The target is an LPD11 domain-containing protein from bacteria.

Target sequence: MLTKKQNIELGRFALDIESHDEQFKYMLLNRLQTDCKYYLGYGNGNERRLWGETVEMHIEYMYIIYDSLKIKPEWLTEQQIKVYSDLMLQIKNDKNF

Starting minibinder sequence: MNFKDLSPEEREAYIKKIIKKAAEEIEKRSGKKYSRSELREAFDDFLKPFGDIPNPEYPGGYNMPVTDENFENQVLLFVMYFLKRR

Backbone model:
């Protein structure tokens, strides 16, 4: 569950991302995907290393950027983002229990 | 030409250019000046996920074309990362 402050931040981000060109969006999305791979591997589930600083925020940033792209990248699908979300949340929930 | 194709000396020079431009942009956006040392430490932290993943295409960092557009975007990406954490 996202806080009110987090939802305000996501709304601000969604407006800001529309001011950037497609190349910037691809670069940021690639960084966010790399953070997911790091979290699931060598990053050892360290949420603080994620761009989004929490798993929930990180995944929301990825969806916002992905949805804003007119041409979707060949290297990342919406289903893959869902797989990252499910795996990363599972690790986070396991650590909390 | 990609970042991974640069010599260690060329990579260092490229990173220093990023940090110089980032310092200017950070001051413009935040009104604050940060030392080059503090910004370099933050930049190394920013790149840590790329440095810890064994990937021959990304030796020691993010692999992308070294063009004027990618330079400007890399500066903005780092500036956003830095300020987001402040």
């Amino acid at each position: 569950m996202l806080t009110k402050k987090q939802n305000i931040e996501l709304g601000r981000f969604a407006l800001d991302i529309e001011s950037h060109d497609e190349q910037f969006k691809y670069m940021l999305l690639n960084r966010l995907q790399t953070d997911c791979k790091y979290y699931l591997g060598y990053g050892n589930g360290n949420e603080r290393r994620l761009w989004g600083e929490t798993v929930e925020m990180h995944i929301e940033y990825m969806y916002i950027i992905y949805d804003s792209l007119k041409i979707k990248p060949e290297w990342l699908t919406e289903q893959q983002i869902k797989v990252y979300s499910d795996l990363m949340l599972q690790i986070k929930n396991d650590k909390n229990f | 030409m990609n970042f991974k194709d640069l010599s260690p000396e060329e990579r260092e020079a490229y990173i220093k250019k990023i940090i110089k431009k980032a310092a200017e942009e950070i001051e413009k956006r935040s009104g604050k000046k940060y030392s080059r040392s503090e910004l370099r430490e933050a930049f190394d932290d920013f790149l840590k996920p790329f440095g810890d993943i064994p990937n021959p295409e990304y030796p020691g960092g993010y692999n992308m074309p070294v063009t004027d557009e990618n330079f400007e975007n890399q500066v903005l990406l780092f500036v956003m990362y830095f300020l987001k954490r402040r």

All structures and effects described here were predicted by a model, and binding was never measured.

The first variant changed Phe50 to Met in helix 2 of the binder and was computed to be unfavorable. Methionine lay against target Arg31 and Thr34, as the ring had, but a flexible chain may have covered that surface less well. Elsewhere, binder Asp45 lost its backbone hydrogen bond to target Arg49, and binder Lys84 lost its salt bridge to target Glu53. The starting design remained the parent, the design on which the next change was made.

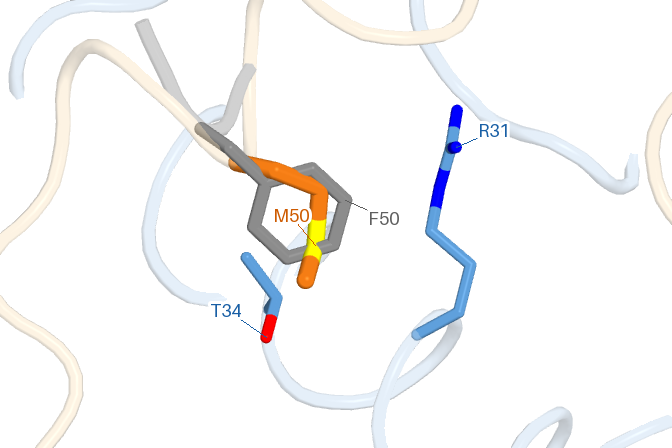
Phe50 to Met beside target Arg31 and Thr34, with the old side chain in gray, the new one in orange and target residues in blue. Here and below, any dashes link polar atoms that lie close in one sampled model; the text counts only contacts that most of the models share.

Phe50 to Tyr was computed to be favorable, and this variant became the parent. Tyrosine kept an aromatic ring against target Arg31 and Thr34 and added a hydroxyl, which may suit these polar neighbors, although no hydrogen bond from it appeared. Binder Pro49 also gained contact with target Arg31, binder Asn70 and Gln74 met target Met27, and binder Glu69 no longer sat near the like charge of target Asp21.

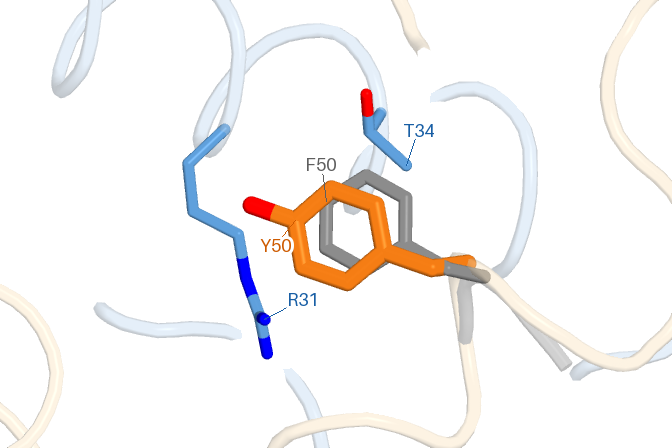
Phe50 to Tyr, with target Arg31 and Thr34.

Changing Tyr62 to Phe in a binder loop was computed to be neutral, so the parent was kept. Neither ring made steady contact with the target. Shifts elsewhere, including binder Met64 replacing Asn70 against target Met27, had no clear net effect.

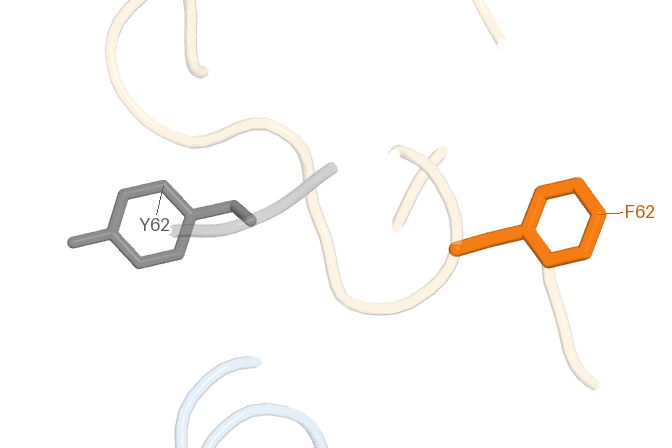
Tyr62 to Phe, with the old binder laid onto the new pose and no target residue near enough to draw.

Gly61 to Glu was also computed to be neutral and was not retained. This binder loop position had no lasting contact with the target in either form, which probably explains why it tolerated a charged side chain.

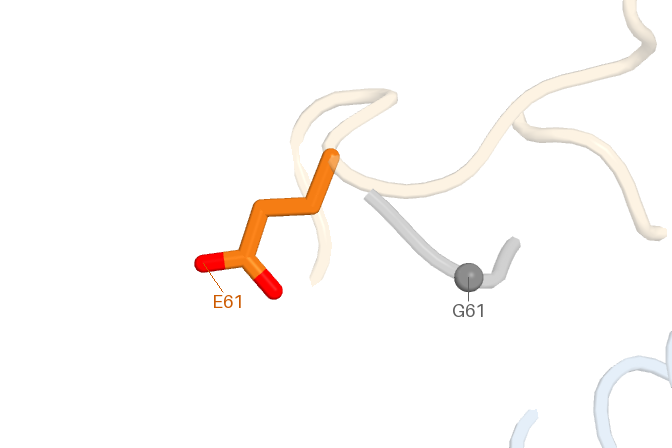
Gly61 to Glu, with the old binder overlaid on the new pose and no target residue within drawing range.

In binder helix 3, Asn70 to Pro made no appreciable computed difference, and the parent stood. Asparagine had touched target Met27, whereas proline touched target Gln23. Binder Glu69 picked up a contact with Met27 and binder Leu76 reached target His20, possibly making up for the loss.

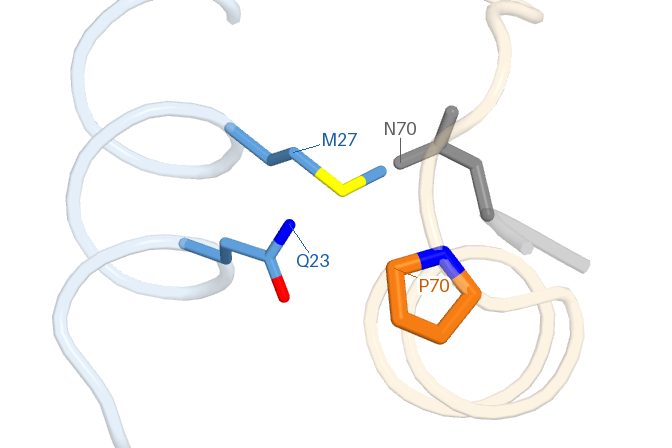
Asn70 to Pro, with target Gln23 and Met27.

At the same position, Asn70 to Glu was computed to be favorable and joined Tyr50 in the parent. Glutamate rested against target Met27 just as asparagine had, so the contacts did not explain the gain. Glutamate is generally the better helix former, but that is a doubtful explanation at a position that had also tolerated proline.

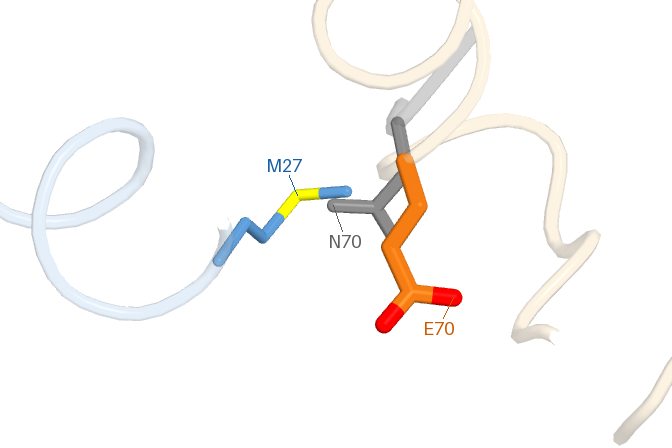
Asn70 to Glu, with target Met27.

The neighboring change, Glu69 to Tyr, was computed to be unfavorable and was dropped. Both side chains only grazed target Gln23, so the large ring added no useful packing. Farther away, binder Pro54 lost contact with target Tyr42.

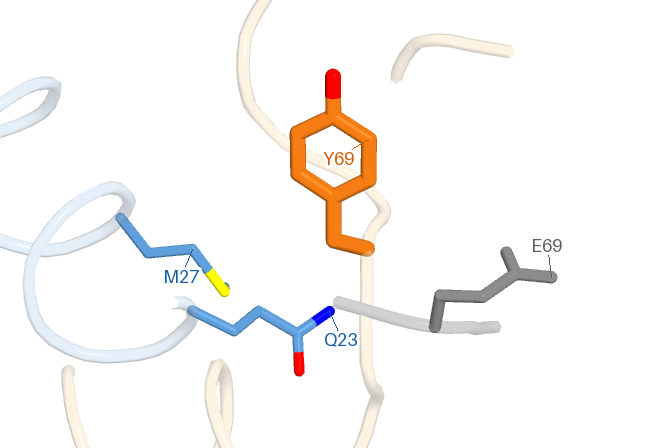
Glu69 to Tyr near target Gln23 and Met27, with the old binder laid onto the new pose.

Glu69 to Met was likewise computed to be unfavorable. The glancing contact with target Gln23 disappeared, and methionine found no steady partner. Both replacements at this position removed a negative charge, which suggests that the charge was useful, though no direct contact showed why. The parent kept Glu69.

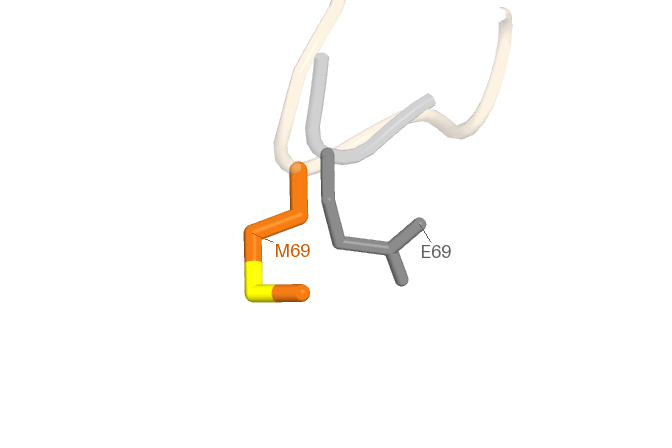
Glu69 to Met, with no target residue close enough to draw.

Farther along binder helix 3, Leu77 to Ile was computed to be favorable. Isoleucine preserved the hydrophobic contacts with target Phe24, Met27 and Leu28, and its backbone gained a hydrogen bond to target Trp51. Binder Met80 moved from target Phe24 to Phe13. Binder Lys84 switched its salt bridge from target Glu53 to Glu9, came to lie against Glu53, and gave up its hydrogen bond to the backbone of target Trp51.

Isoleucine is the same size as leucine but branches closer to the backbone, so the difference in shape may have seated the helix better. Ile77 was carried forward with Tyr50 and Glu70.

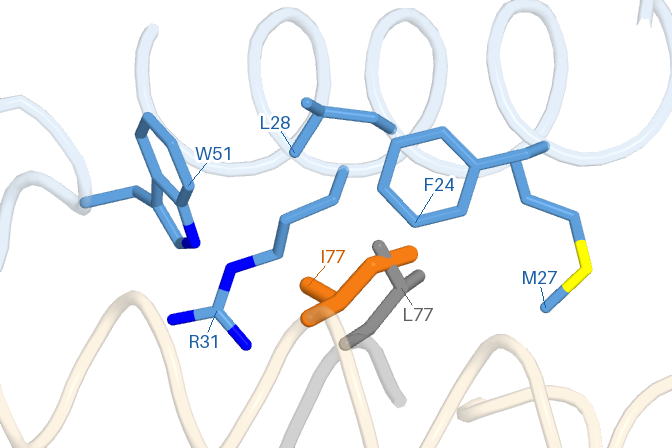
Leu77 to Ile among target Phe24, Met27, Leu28, Arg31 and Trp51.

Against this new parent, Lys48 to Arg in helix 2 was computed to be neutral and was not adopted. Lysine had placed a positive charge near target Arg49. Arginine added contacts with target Tyr38 and Arg49 but kept the like charges together, and the extra packing brought no evident benefit.

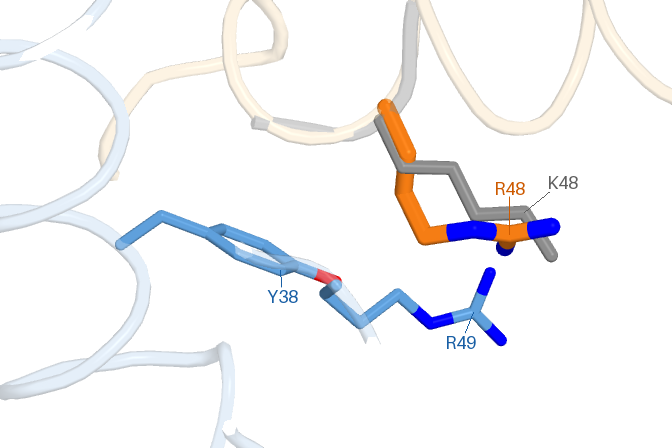
Lys48 to Arg, with target Tyr38 and Arg49.

The variant with Phe46 to Gln, also in helix 2, was computed to be unfavorable and was set aside. The backbone hydrogen bond to target Arg31 survived, while the packing of the ring against that arginine gave way to a side-chain hydrogen bond. Binder Pro54 also lost target Tyr42. Aromatic faces often pair well with arginine, and the new hydrogen bond apparently could not replace that broad contact.

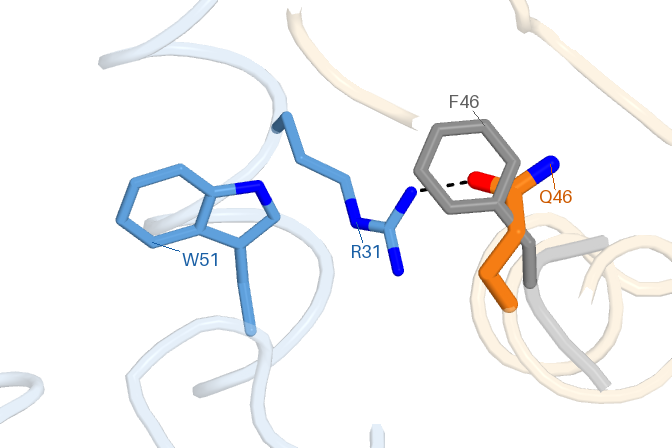
Phe46 to Gln, with target Arg31 and Trp51.

Near the end of helix 3, Lys84 to Phe was computed to be unfavorable, so lysine stayed. Phenylalanine still touched target Trp51 and Tyr61, and binder Ile77 gained packing against Trp51. However, the salt bridge to target Glu9, the hydrogen bond to target Tyr61 and the contact with target Glu53 were all lost. Lysine probably suited this site because it offers both a hydrocarbon stem for the rings and a charged tip for the polar groups.

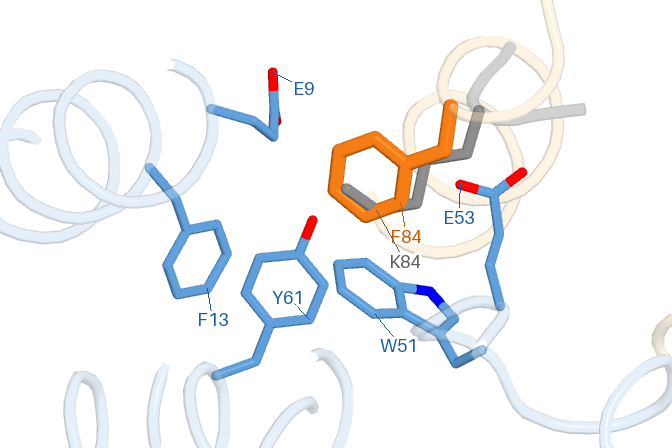
Lys84 to Phe among target Glu9, Phe13, Trp51, Glu53 and Tyr61.

The loop change Pro54 to Asn was computed to be neutral, leaving the parent in place. Proline had leaned on target Tyr42, while asparagine made no steady contact. That contact therefore seemed dispensable, and its loss alone is a poor explanation for the earlier results with Tyr69 and Gln46 in the binder.

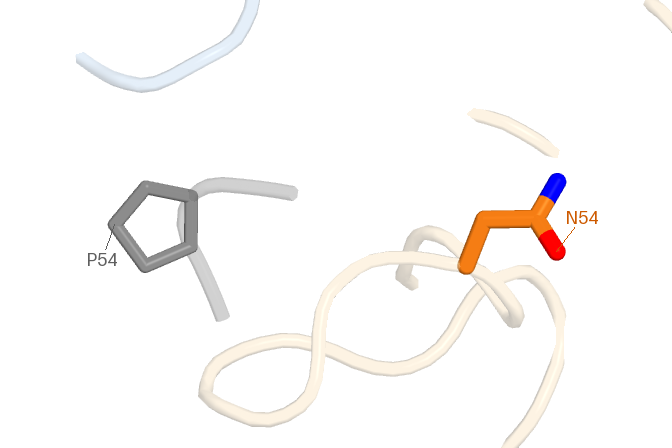
Pro54 to Asn, with the old binder superposed on the new pose and no target residue near enough to show.

For Met80 to Leu in helix 3, the computed effect was negligible, and methionine was retained. Leucine held on to target Trp51 but no longer reached target Phe13. A hydrophobic side chain against the tryptophan may have been sufficient here.

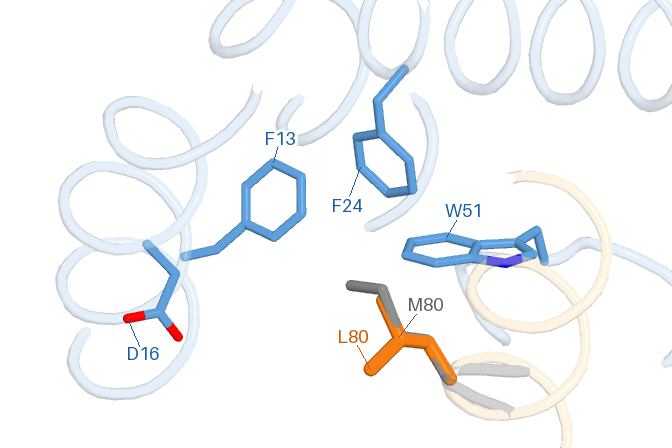
Met80 to Leu, with target Phe13, Asp16, Phe24 and Trp51.

One residue along, Tyr81 to Gln was computed to be neutral and was not carried forward. Glutamine lay against target Trp51 as tyrosine had, suggesting that this contact did not require an aromatic ring from the binder.

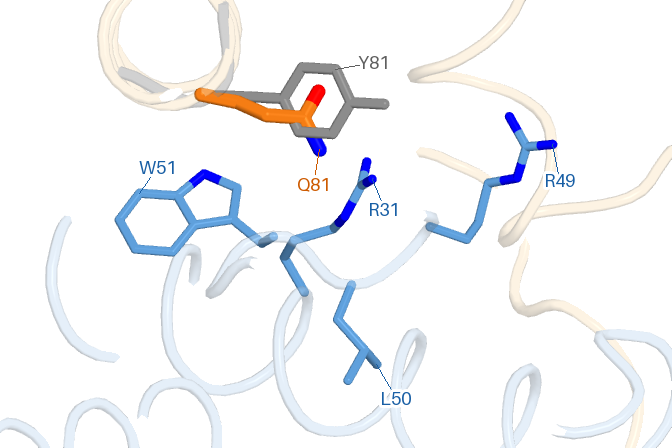
Tyr81 to Gln, with target Arg31, Arg49, Leu50 and Trp51.

Changing Tyr50 to Phe restored the starting residue and was computed to be unfavorable. The ring still met target Arg31 and Thr34, while binder Ile53 replaced Pro54 against target Tyr42. The preference for the hydroxyl thus persisted with Glu70 and Ile77 in the binder, although the direct contacts did not reveal its basis. Tyrosine stayed.

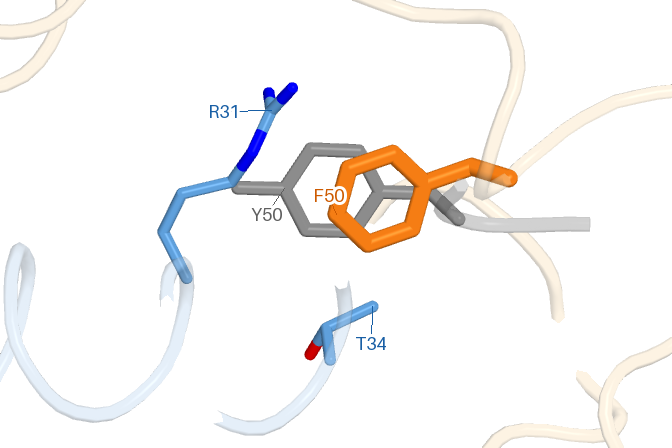
Tyr50 to Phe, with target Arg31 and Thr34.

Shortening Lys48 to Ala was computed to be neutral, and the parent was unchanged. Alanine touched target Arg49 without bringing a positive charge near it. Since lysine, arginine and alanine all fared similarly, the apparent repulsion probably cost little.

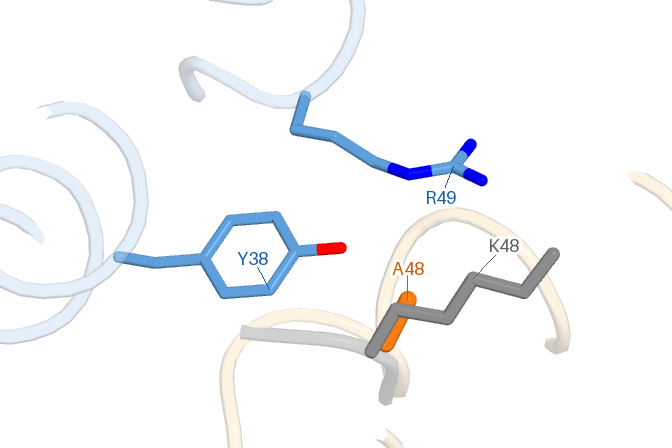
Lys48 to Ala, with target Tyr38 and Arg49.

The Tyr50 to His variant was computed to be unfavorable and was discarded. Histidine stayed against target Arg31 and formed a hydrogen bond to it, but the smaller ring lost target Thr34. Together with the methionine and phenylalanine results, this suggested that the site preferred a six-membered ring with a polar tip, and that polarity alone was not enough.

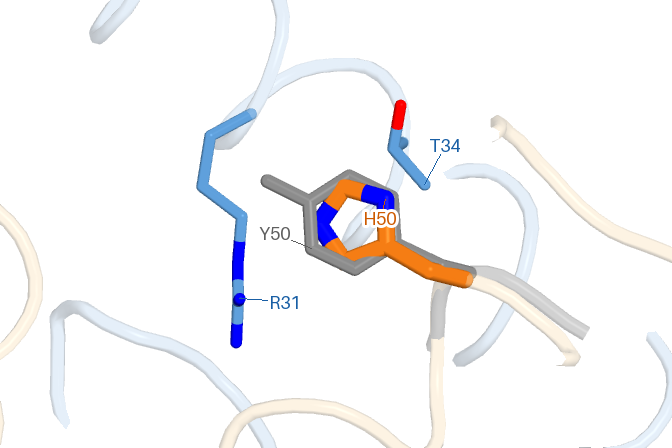
Tyr50 to His, with target Arg31 and Thr34.

In helix 2, Pro49 to Phe was computed to be strongly unfavorable, and proline was kept. Proline had fitted against target Asp35 and Tyr38, whereas phenylalanine met target Thr34 and Tyr38. In the binder loop, Asn55 replaced Pro54 against target Tyr42, and Tyr58 reached target Lys37. In binder helix 3, Glu70 left target Met27, Lys84 left target Glu53, and Glu69 approached the like charge of target Asp21. Such widespread shifts suggest that the bulky ring, or the loss of proline's backbone constraint, altered how the whole binder sat.

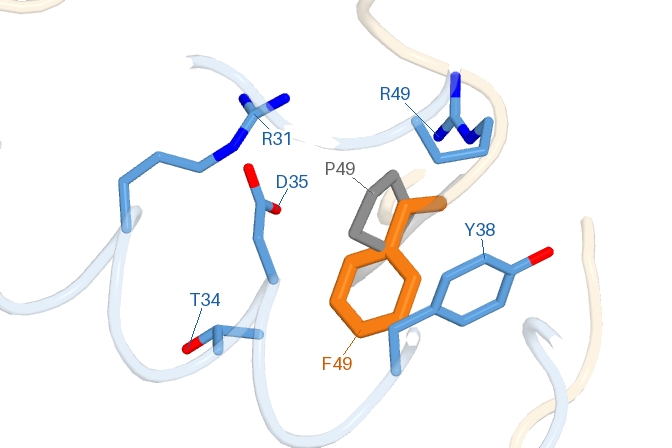
Pro49 to Phe among target Arg31, Thr34, Asp35, Tyr38 and Arg49.

The best design overall combined Phe50 to Tyr, Asn70 to Glu and Leu77 to Ile. It was computed to be far more favorable than the starting design, and its interface was predicted with confidence.

Final minibinder sequence: MNFKDLSPEEREAYIKKIIKKAAEEIEKRSGKKYSRSELREAFDDFLKPYGDIPNPEYPGGYNMPVTDEEFENQVLIFVMYFLKRR

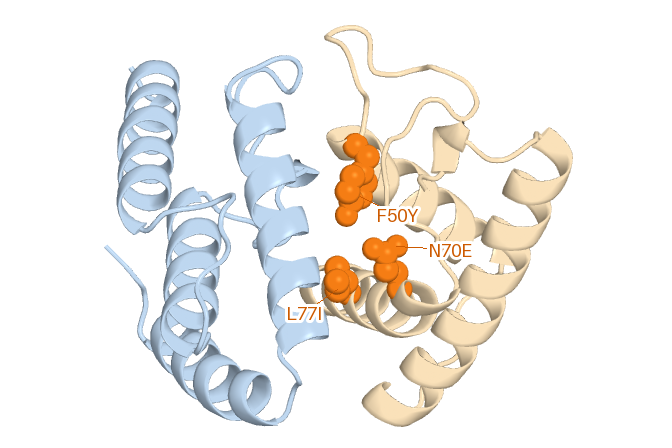
The whole final complex, with the target in pale blue, the binder in pale orange and the side chains that differ from the start as orange spheres.

For this target, the predictions favored an interface carried by binder helices 2 and 3. On helix 2, they favored an aromatic ring at position 46 against target Arg31, a compact proline at 49 against target Asp35 and Tyr38, and tyrosine at 50 across target Arg31 and Thr34. On helix 3, they favored isoleucine at 77 on the hydrophobic patch of target Phe24, Met27 and Leu28, and lysine at 84, paired with target Glu9 and lying against target Trp51 and Tyr61. Glutamate was preferred at binder positions 69 and 70, for reasons the contacts left unclear.

Other binder residues took part in the modelled interface but were never varied. Asp45 formed a salt bridge with target Arg49; Asn73, Gln74 and Leu76 covered the area around target Phe24 and Met27; and Arg85 made hydrogen bonds to the backbone of target Arg48 and Leu50. Binder positions 48, 54, 61, 62, 80 and 81 tolerated the replacements tried without benefiting from them.

The predictions argued most strongly against a bulky ring at binder position 49. They also disfavored large uncharged residues at 69, removing the charged tip at 84, and giving up ring packing at 46 or 50 in exchange for a hydrogen bond to target Arg31.